# Mutating a minibinder against a YgjP-like metallopeptidase domain

Target, a YgjP-like metallopeptidase domain-containing protein from a Deltaproteobacteria bacterium: MRVAVPLGVSFDAAEKIAAEKASWISRHLEKIKAEEQKVRTLPGSVHVNRAKARKKLVRRLDELAVKYGFSYNRVFVRNQKTRWGSCSVKNNINLNVNLVNLPGELLDYVILHELMHTRIRNHGKIFWKELDLLMGDARQLDKELNRYEILPC

Starting minibinder, 86 residues: PKFKTPDELMQTIFDLYDDGKISPVEALQIAMDGFKQLIKEGKTTKEDFADFLSELYGDEKGKKLVEFMEKHGFEFDEEEVEDILQ

In silico complex, binder last:
């Protein structure tokens, strides 16, 4: 039986990996195959060039961090259904890949919001005051962002 | 090696997990195998792995998984972690 595997993992390589963790790897490959069939039968999904979007988001994050003097640890590009971004206690920044579909000011707002969390861990008055210094009316931008639905790719 | 860097490993797991292509237990298995090897190679740390678990599963489950790992290493049976990952 032939089983389709994700790009970058040959079926022979997947079988070798499975030899040590067979039940887990086999179920993983079966689930990927089932999800590929399900996606083919669903109404159109939003197509995003994930590699290009990642490069754009990471580049913009770096530009804004340099511009305003922020430092962060790592960045990850996510495809979460409920969050545009997050900042961990270790200053890892998570950015939703679908940010690339937002107006540029809202994209920048999310990035600066998460970068500000490297300095201020709550959403109190100081957080909003500092963010306003960078962007103007940050609370209005946050309100405007809530009018957009995250459409996972 | 299949994953050359910890960033590649973590981003791959996030991609599969966020897209619903792997379960929480499957993500953990891939993460433990990958981090075990990359830590051995000196490319990452157990602290980075702990942070990754918290980012993937949330702080509460991540802490429980780190405690599990400290007692049992990078090995687990599905049954051992199902209650944590529910």

The target site combined strands carrying R74, F76, R78, S88, N92 and N94, loop residues including N79 and K90, and helical residues including K21, W24, I25, I32, R50 and R54. It offered many positive charges alongside exposed hydrophobic side chains.

Every structure and binding effect here was computed, and none was measured. Each trial mutated the incumbent, the best binder design so far, and was compared with it.

## Trial 1: E75->D

Binder loop residue E75 had no steady target contact. Shortening it to aspartate did not alter predicted affinity. D75 also made no lasting contact, and the starting design remained the incumbent.

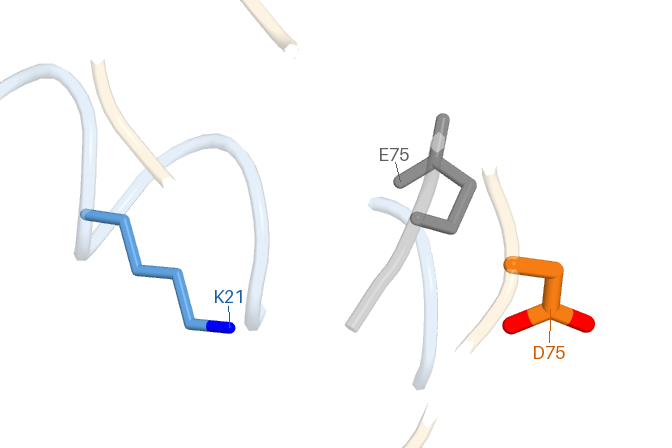
E75->D with target K21, showing the old side chain in gray, the new one in orange and target residues in blue. Throughout, dashed lines are the polar contacts of just the one model drawn; the text counts only contacts that most of the models share.

## Trial 2: F14->K and E55->Q

Binder F14, in helix 1, packed against target F76 and R78. E55, in helix 3, lay against target S88 and N92 and hydrogen-bonded to N92 and N94. Together, the mutations greatly weakened predicted binding and were dropped. No reliable pose emerged. A lysine beside target R78 may have been unfavorable, but neither mutation was tested alone.

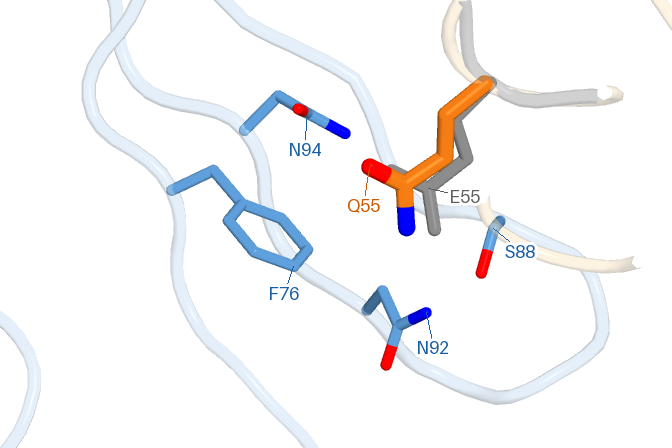
E55->Q laid onto the earlier design's pose, with target F76, S88, N92 and N94.

## Trial 3: F14->M and D51->Y

Binder F14 rested on target F76 and R78, while D51, in helix 3, formed a salt bridge with target K90. The variant was predicted to bind far worse than the incumbent, which stayed. It adopted a different pose, with M14 on target R83 and Y51 against target C87, H117 and R121. Losing both the ring and the charge pair may have undermined the original arrangement.

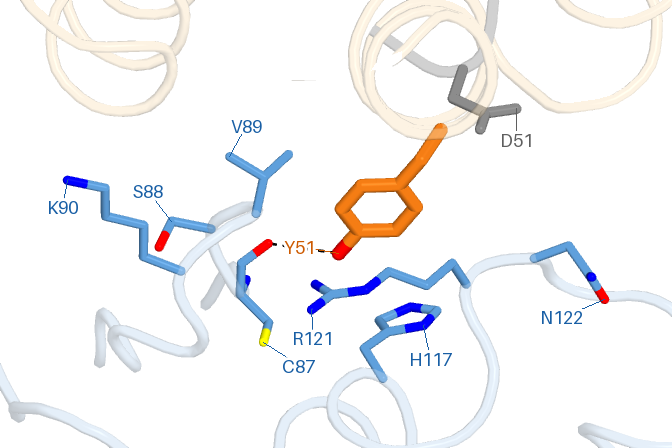
D51->Y with target C87, S88, V89, K90, H117, R121 and N122.

## Trial 4: Q29->M

Binder Q29, in helix 2, leaned on target K21. With methionine there, the modelled variant looked like neither a better nor a worse binder. M29 kept that contact and reached target W24, but the extra packing apparently mattered little. The incumbent stayed.

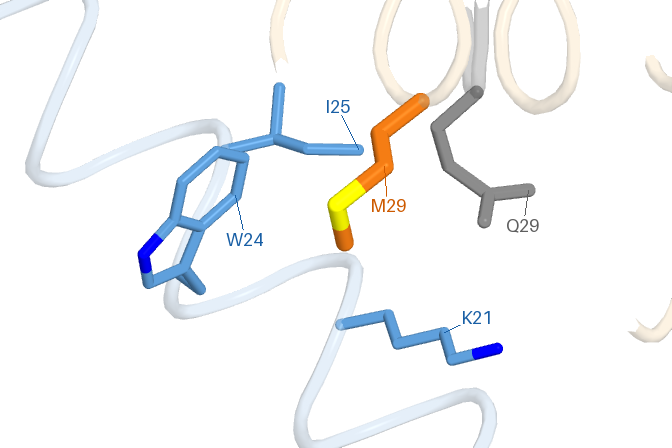
Q29->M with target K21, W24 and I25.

## Trial 5: D19->Y and E26->M

Binder D19, in helix 1, had a salt bridge to target R50 and a hydrogen bond to target N79. E26, in helix 2, only grazed target W24 and H28. The changes decreased predicted affinity and were discarded. In a shifted pose, Y19 lay against target R50, N79 and C153, and M26 against target W24 and I25. This packing perhaps failed to repay the lost polar bonds.

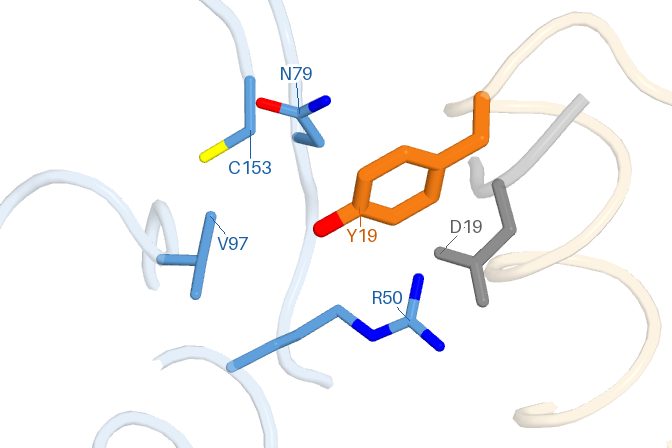
D19->Y with target R50, N79, V97 and C153.

## Trial 6: D18->Y

Binder D18, in helix 1, made a salt bridge with target R78 and a hydrogen bond to the backbone of target N79. Tyrosine sharply weakened predicted binding and was not kept. The variant had no dependable pose. A bulky neutral ring probably could not replace a small carboxylate serving both partners.

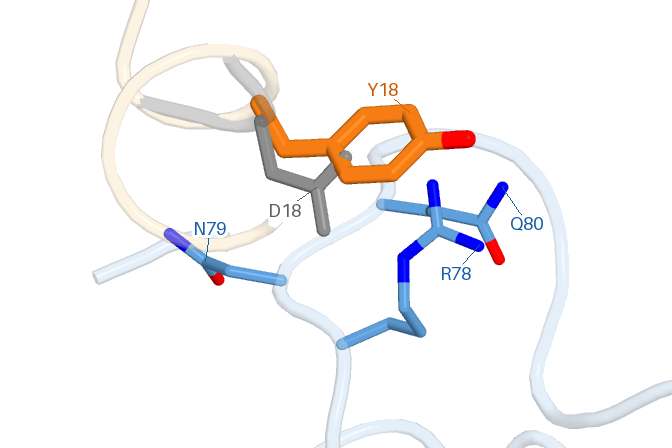
D18->Y laid onto the earlier design's pose, with target R78, N79 and Q80.

## Trial 7: Q37->E

Binder Q37, in helix 2, made no lasting target contact. By prediction, Q37->E probably bound about the same as the incumbent, which was retained. E37 found no partner either, so the added charge seemed too remote to help.

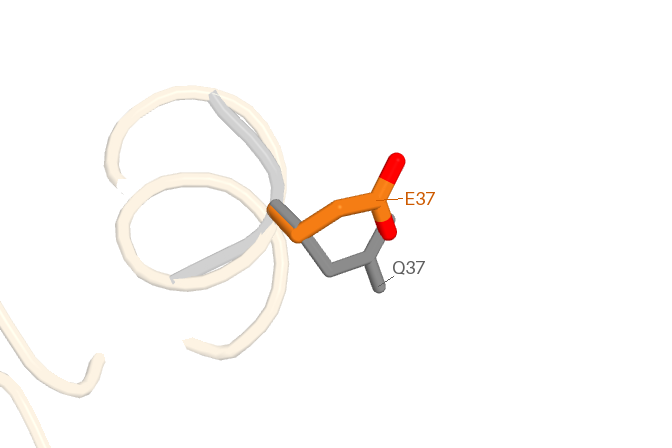
Q37->E with the old binder laid onto the new pose and no target residue near enough to draw.

## Trial 8: P6->V

Binder P6, in helix 1, brushed target R74. The valine variant looked no stronger or weaker in the predictions and was set aside. V6 was equally marginal to R74, suggesting a peripheral position.

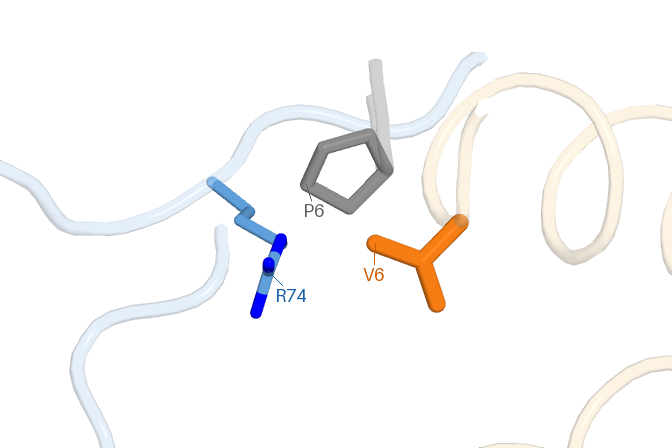
P6->V with target R74.

## Trial 9: K2->R

Binder K2, in the N-terminal loop, had no consistent target partner. Arginine left predicted affinity essentially unchanged. R2 kept the charge and likewise did not engage the target. The starting design was still the incumbent.

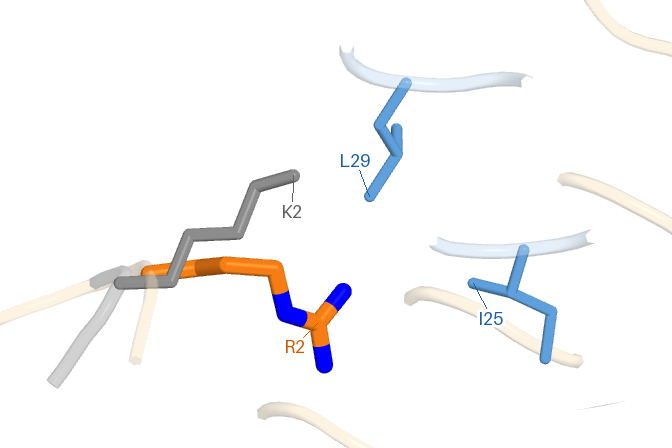
K2->R with the old binder laid onto the new pose, alongside target I25 and L29.

## Trial 10: D7->E and E75->D

Binder D7, in helix 1, formed a salt bridge with target R74, while E75 had no steady contact. The pair greatly strengthened predicted binding, and the variant became the incumbent.

E7 kept the salt bridge and also packed against R74. Elsewhere, binder Q11 moved its packing from target V77 to F76, and binder D51 gained hydrogen bonds to the backbone of target V89 and K90. Because E75->D alone had been neutral, D7->E was the likelier cause. Its extra methylene may have let the binder settle better against the strands.

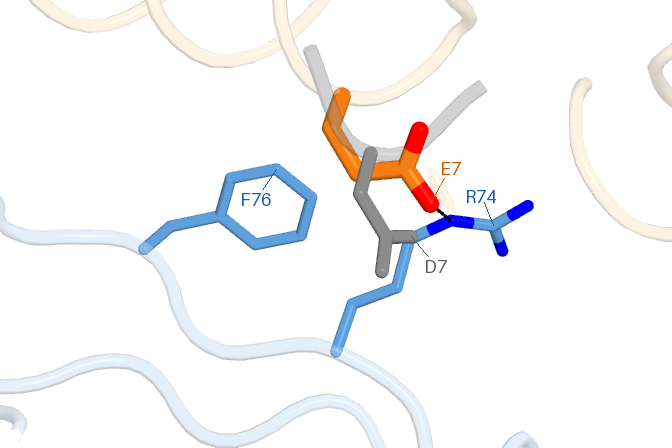
D7->E with target R74 and F76.

## Trial 11: D19->E and Q29->Y

Binder D19 bonded to target R50 and N79, and Q29 had rested on target K21. The variant was expected to bind much worse than the incumbent and was dropped. In a shifted pose, E19 kept the R50 salt bridge but lost N79 and approached the like charge of target E36. Y29 made only glancing contacts, and binder D51 lost hydrogen bonds. The longer acid may have overreached, though the tyrosine could also have been responsible.

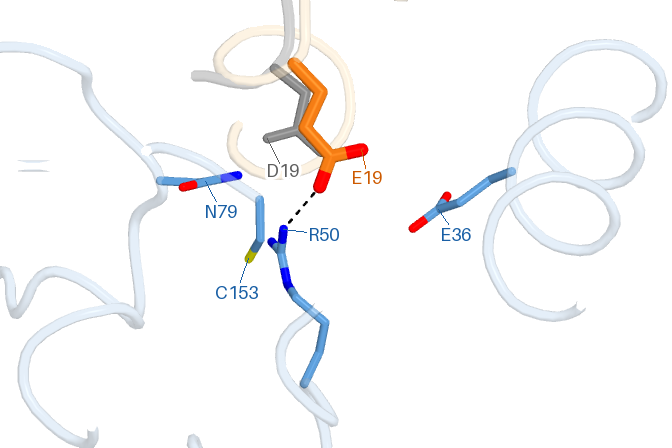
D19->E with target E36, R50, N79 and C153.

## Trial 12: Q11->A and L16->I

In helix 1, binder Q11 hydrogen-bonded to target R54 and the V77 backbone and packed on F76. L16 touched target I32. The mutated design looked like a far worse binder in the predictions, so the incumbent stood. I16 still met I32, but A11 merely skimmed R54, and binder E7 and M10 lost their packing on target R74. Removing the glutamine's hydrogen bonds was a plausible cause, although it was not isolated.

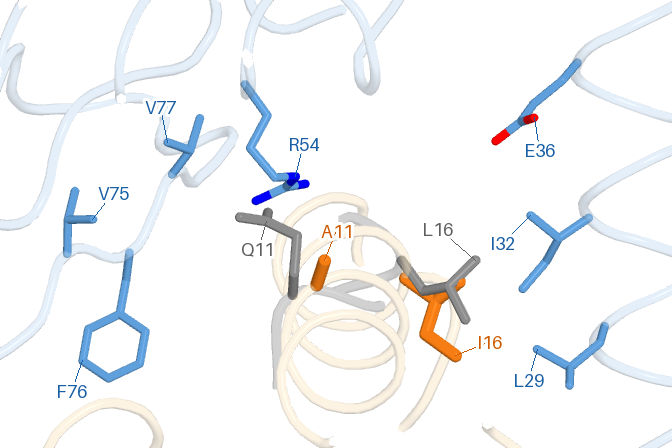
Q11->A and L16->I with target L29, I32, E36, R54, V75, F76 and V77.

## Trial 13: F14->V

Binder F14 lay across target F76 and R78. Valine decreased predicted affinity and was not carried forward. V14 reached only R78, and binder Q11 also lost contact with F76, although binder F52 gained it. The small branched side chain probably could not span both target residues as the ring had.

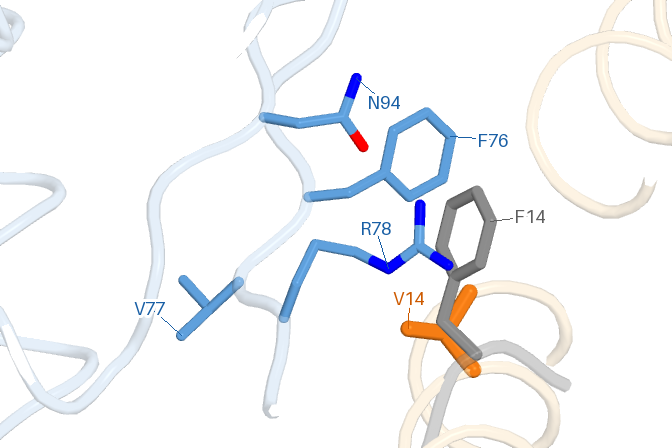
F14->V with target F76, V77, R78 and N94.

## Trial 14: E55->M

In the incumbent, binder E55 hydrogen-bonded to target S86 and N94 and touched S88. Methionine strengthened predicted binding, and this variant became the new incumbent. M55 packed against target F76, S88 and N92, while its backbone hydrogen-bonded to target R78. Binder D48 also gained a salt bridge to target K90. A flexible nonpolar chain probably suited the space beside F76 better than a carboxylate did.

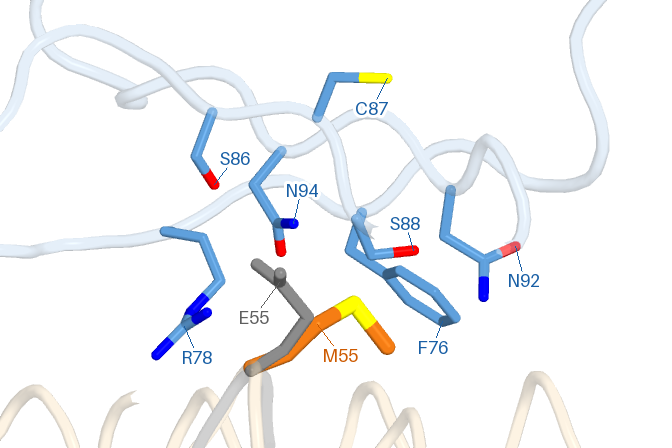
E55->M with target F76, R78, S86, C87, S88, N92 and N94.

## Trial 15: F14->M and I30->K

Binder F14 contacted target F76 and R78, and I30, in helix 2, touched target I25. The computed variant probably bound worse than the incumbent and was discarded. M14 kept both partners, but K30 had none. The pose shifted, separating binder P1 from target S26 and L29, and binder L16 from target I32. Losing either the ring or the hydrophobic contact with I25 could have contributed.

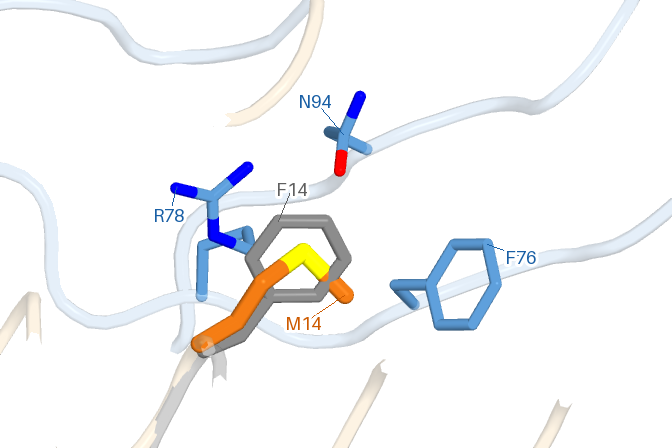
F14->M with target F76, R78 and N94.

## Trial 16: D51->N and D77->Y

Binder D51 hydrogen-bonded to target S88, N92 and the K90 backbone, and packed against K90. Binder loop residue D77 had no steady contact. The variant looked like a much poorer binder in the predictions, and the incumbent was kept. N51 lost the backbone bond but retained the other contacts, while Y77 lay on target residues V3 through P6. Removing acids from a binder facing a basic site may have hurt, but the contacts did not clearly explain so large a drop.

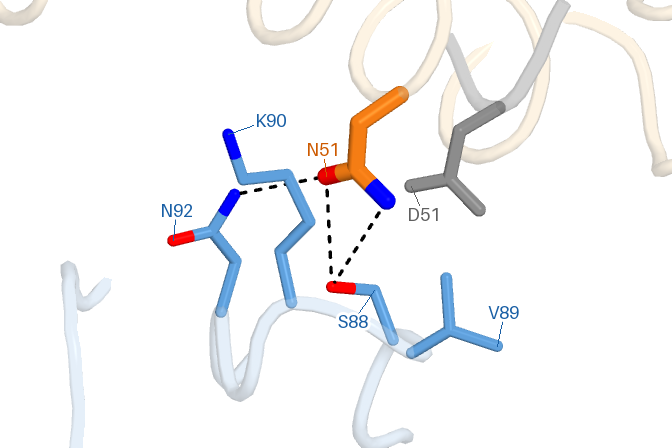
D51->N with target S88, V89, K90 and N92.

## The resulting design

The best design carried D7->E, E75->D and E55->M. It had a confidently modelled interface and was predicted to bind far better than the start.

Final sequence: PKFKTPEELMQTIFDLYDDGKISPVEALQIAMDGFKQLIKEGKTTKEDFADFLSMLYGDEKGKKLVEFMEKHGFDFDEEEVEDILQ

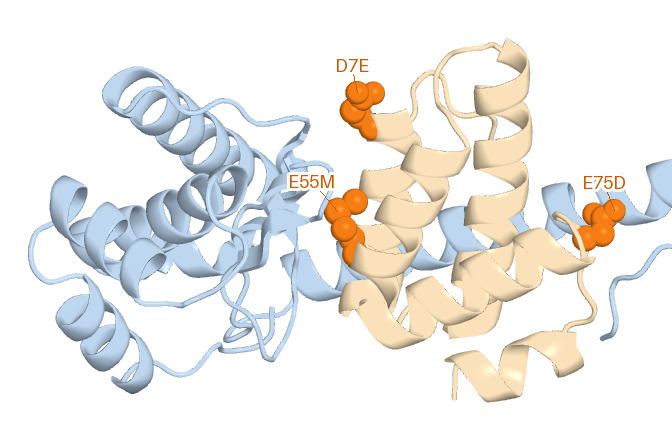
The whole final complex, with the target pale blue, the binder pale orange and the side chains that differ from the start as orange spheres.

## What this target wanted from a binder

The predictions favored a nonpolar cluster on target F76, formed by binder M10, F14 and M55. Methionine outperformed glutamate at position 55, and every variant lacking the ring at 14 fared worse.

Around that cluster, they favored acids facing the target's basic residues: glutamate at binder position 7 for R74, and aspartate at 18 for R78. The best design also kept binder D19 at target R50, D48 at R74 and K90, D51 at the S88–N92 segment, and Q11 at R54 and the V77 backbone. Binder L16 and I30 covered target I32 and I25. Support for positions 11, 16, 19, 30 and 51 came only from paired mutations, and 10 and 48 were never varied.

The predictions argued against shrinking binder F14 or replacing D18 with a bulky neutral ring and, less firmly, against disturbing the polar bonds of Q11, D19 and D51. Single mutations at peripheral binder positions 2, 6, 29, 37 and 75 offered no predicted gain.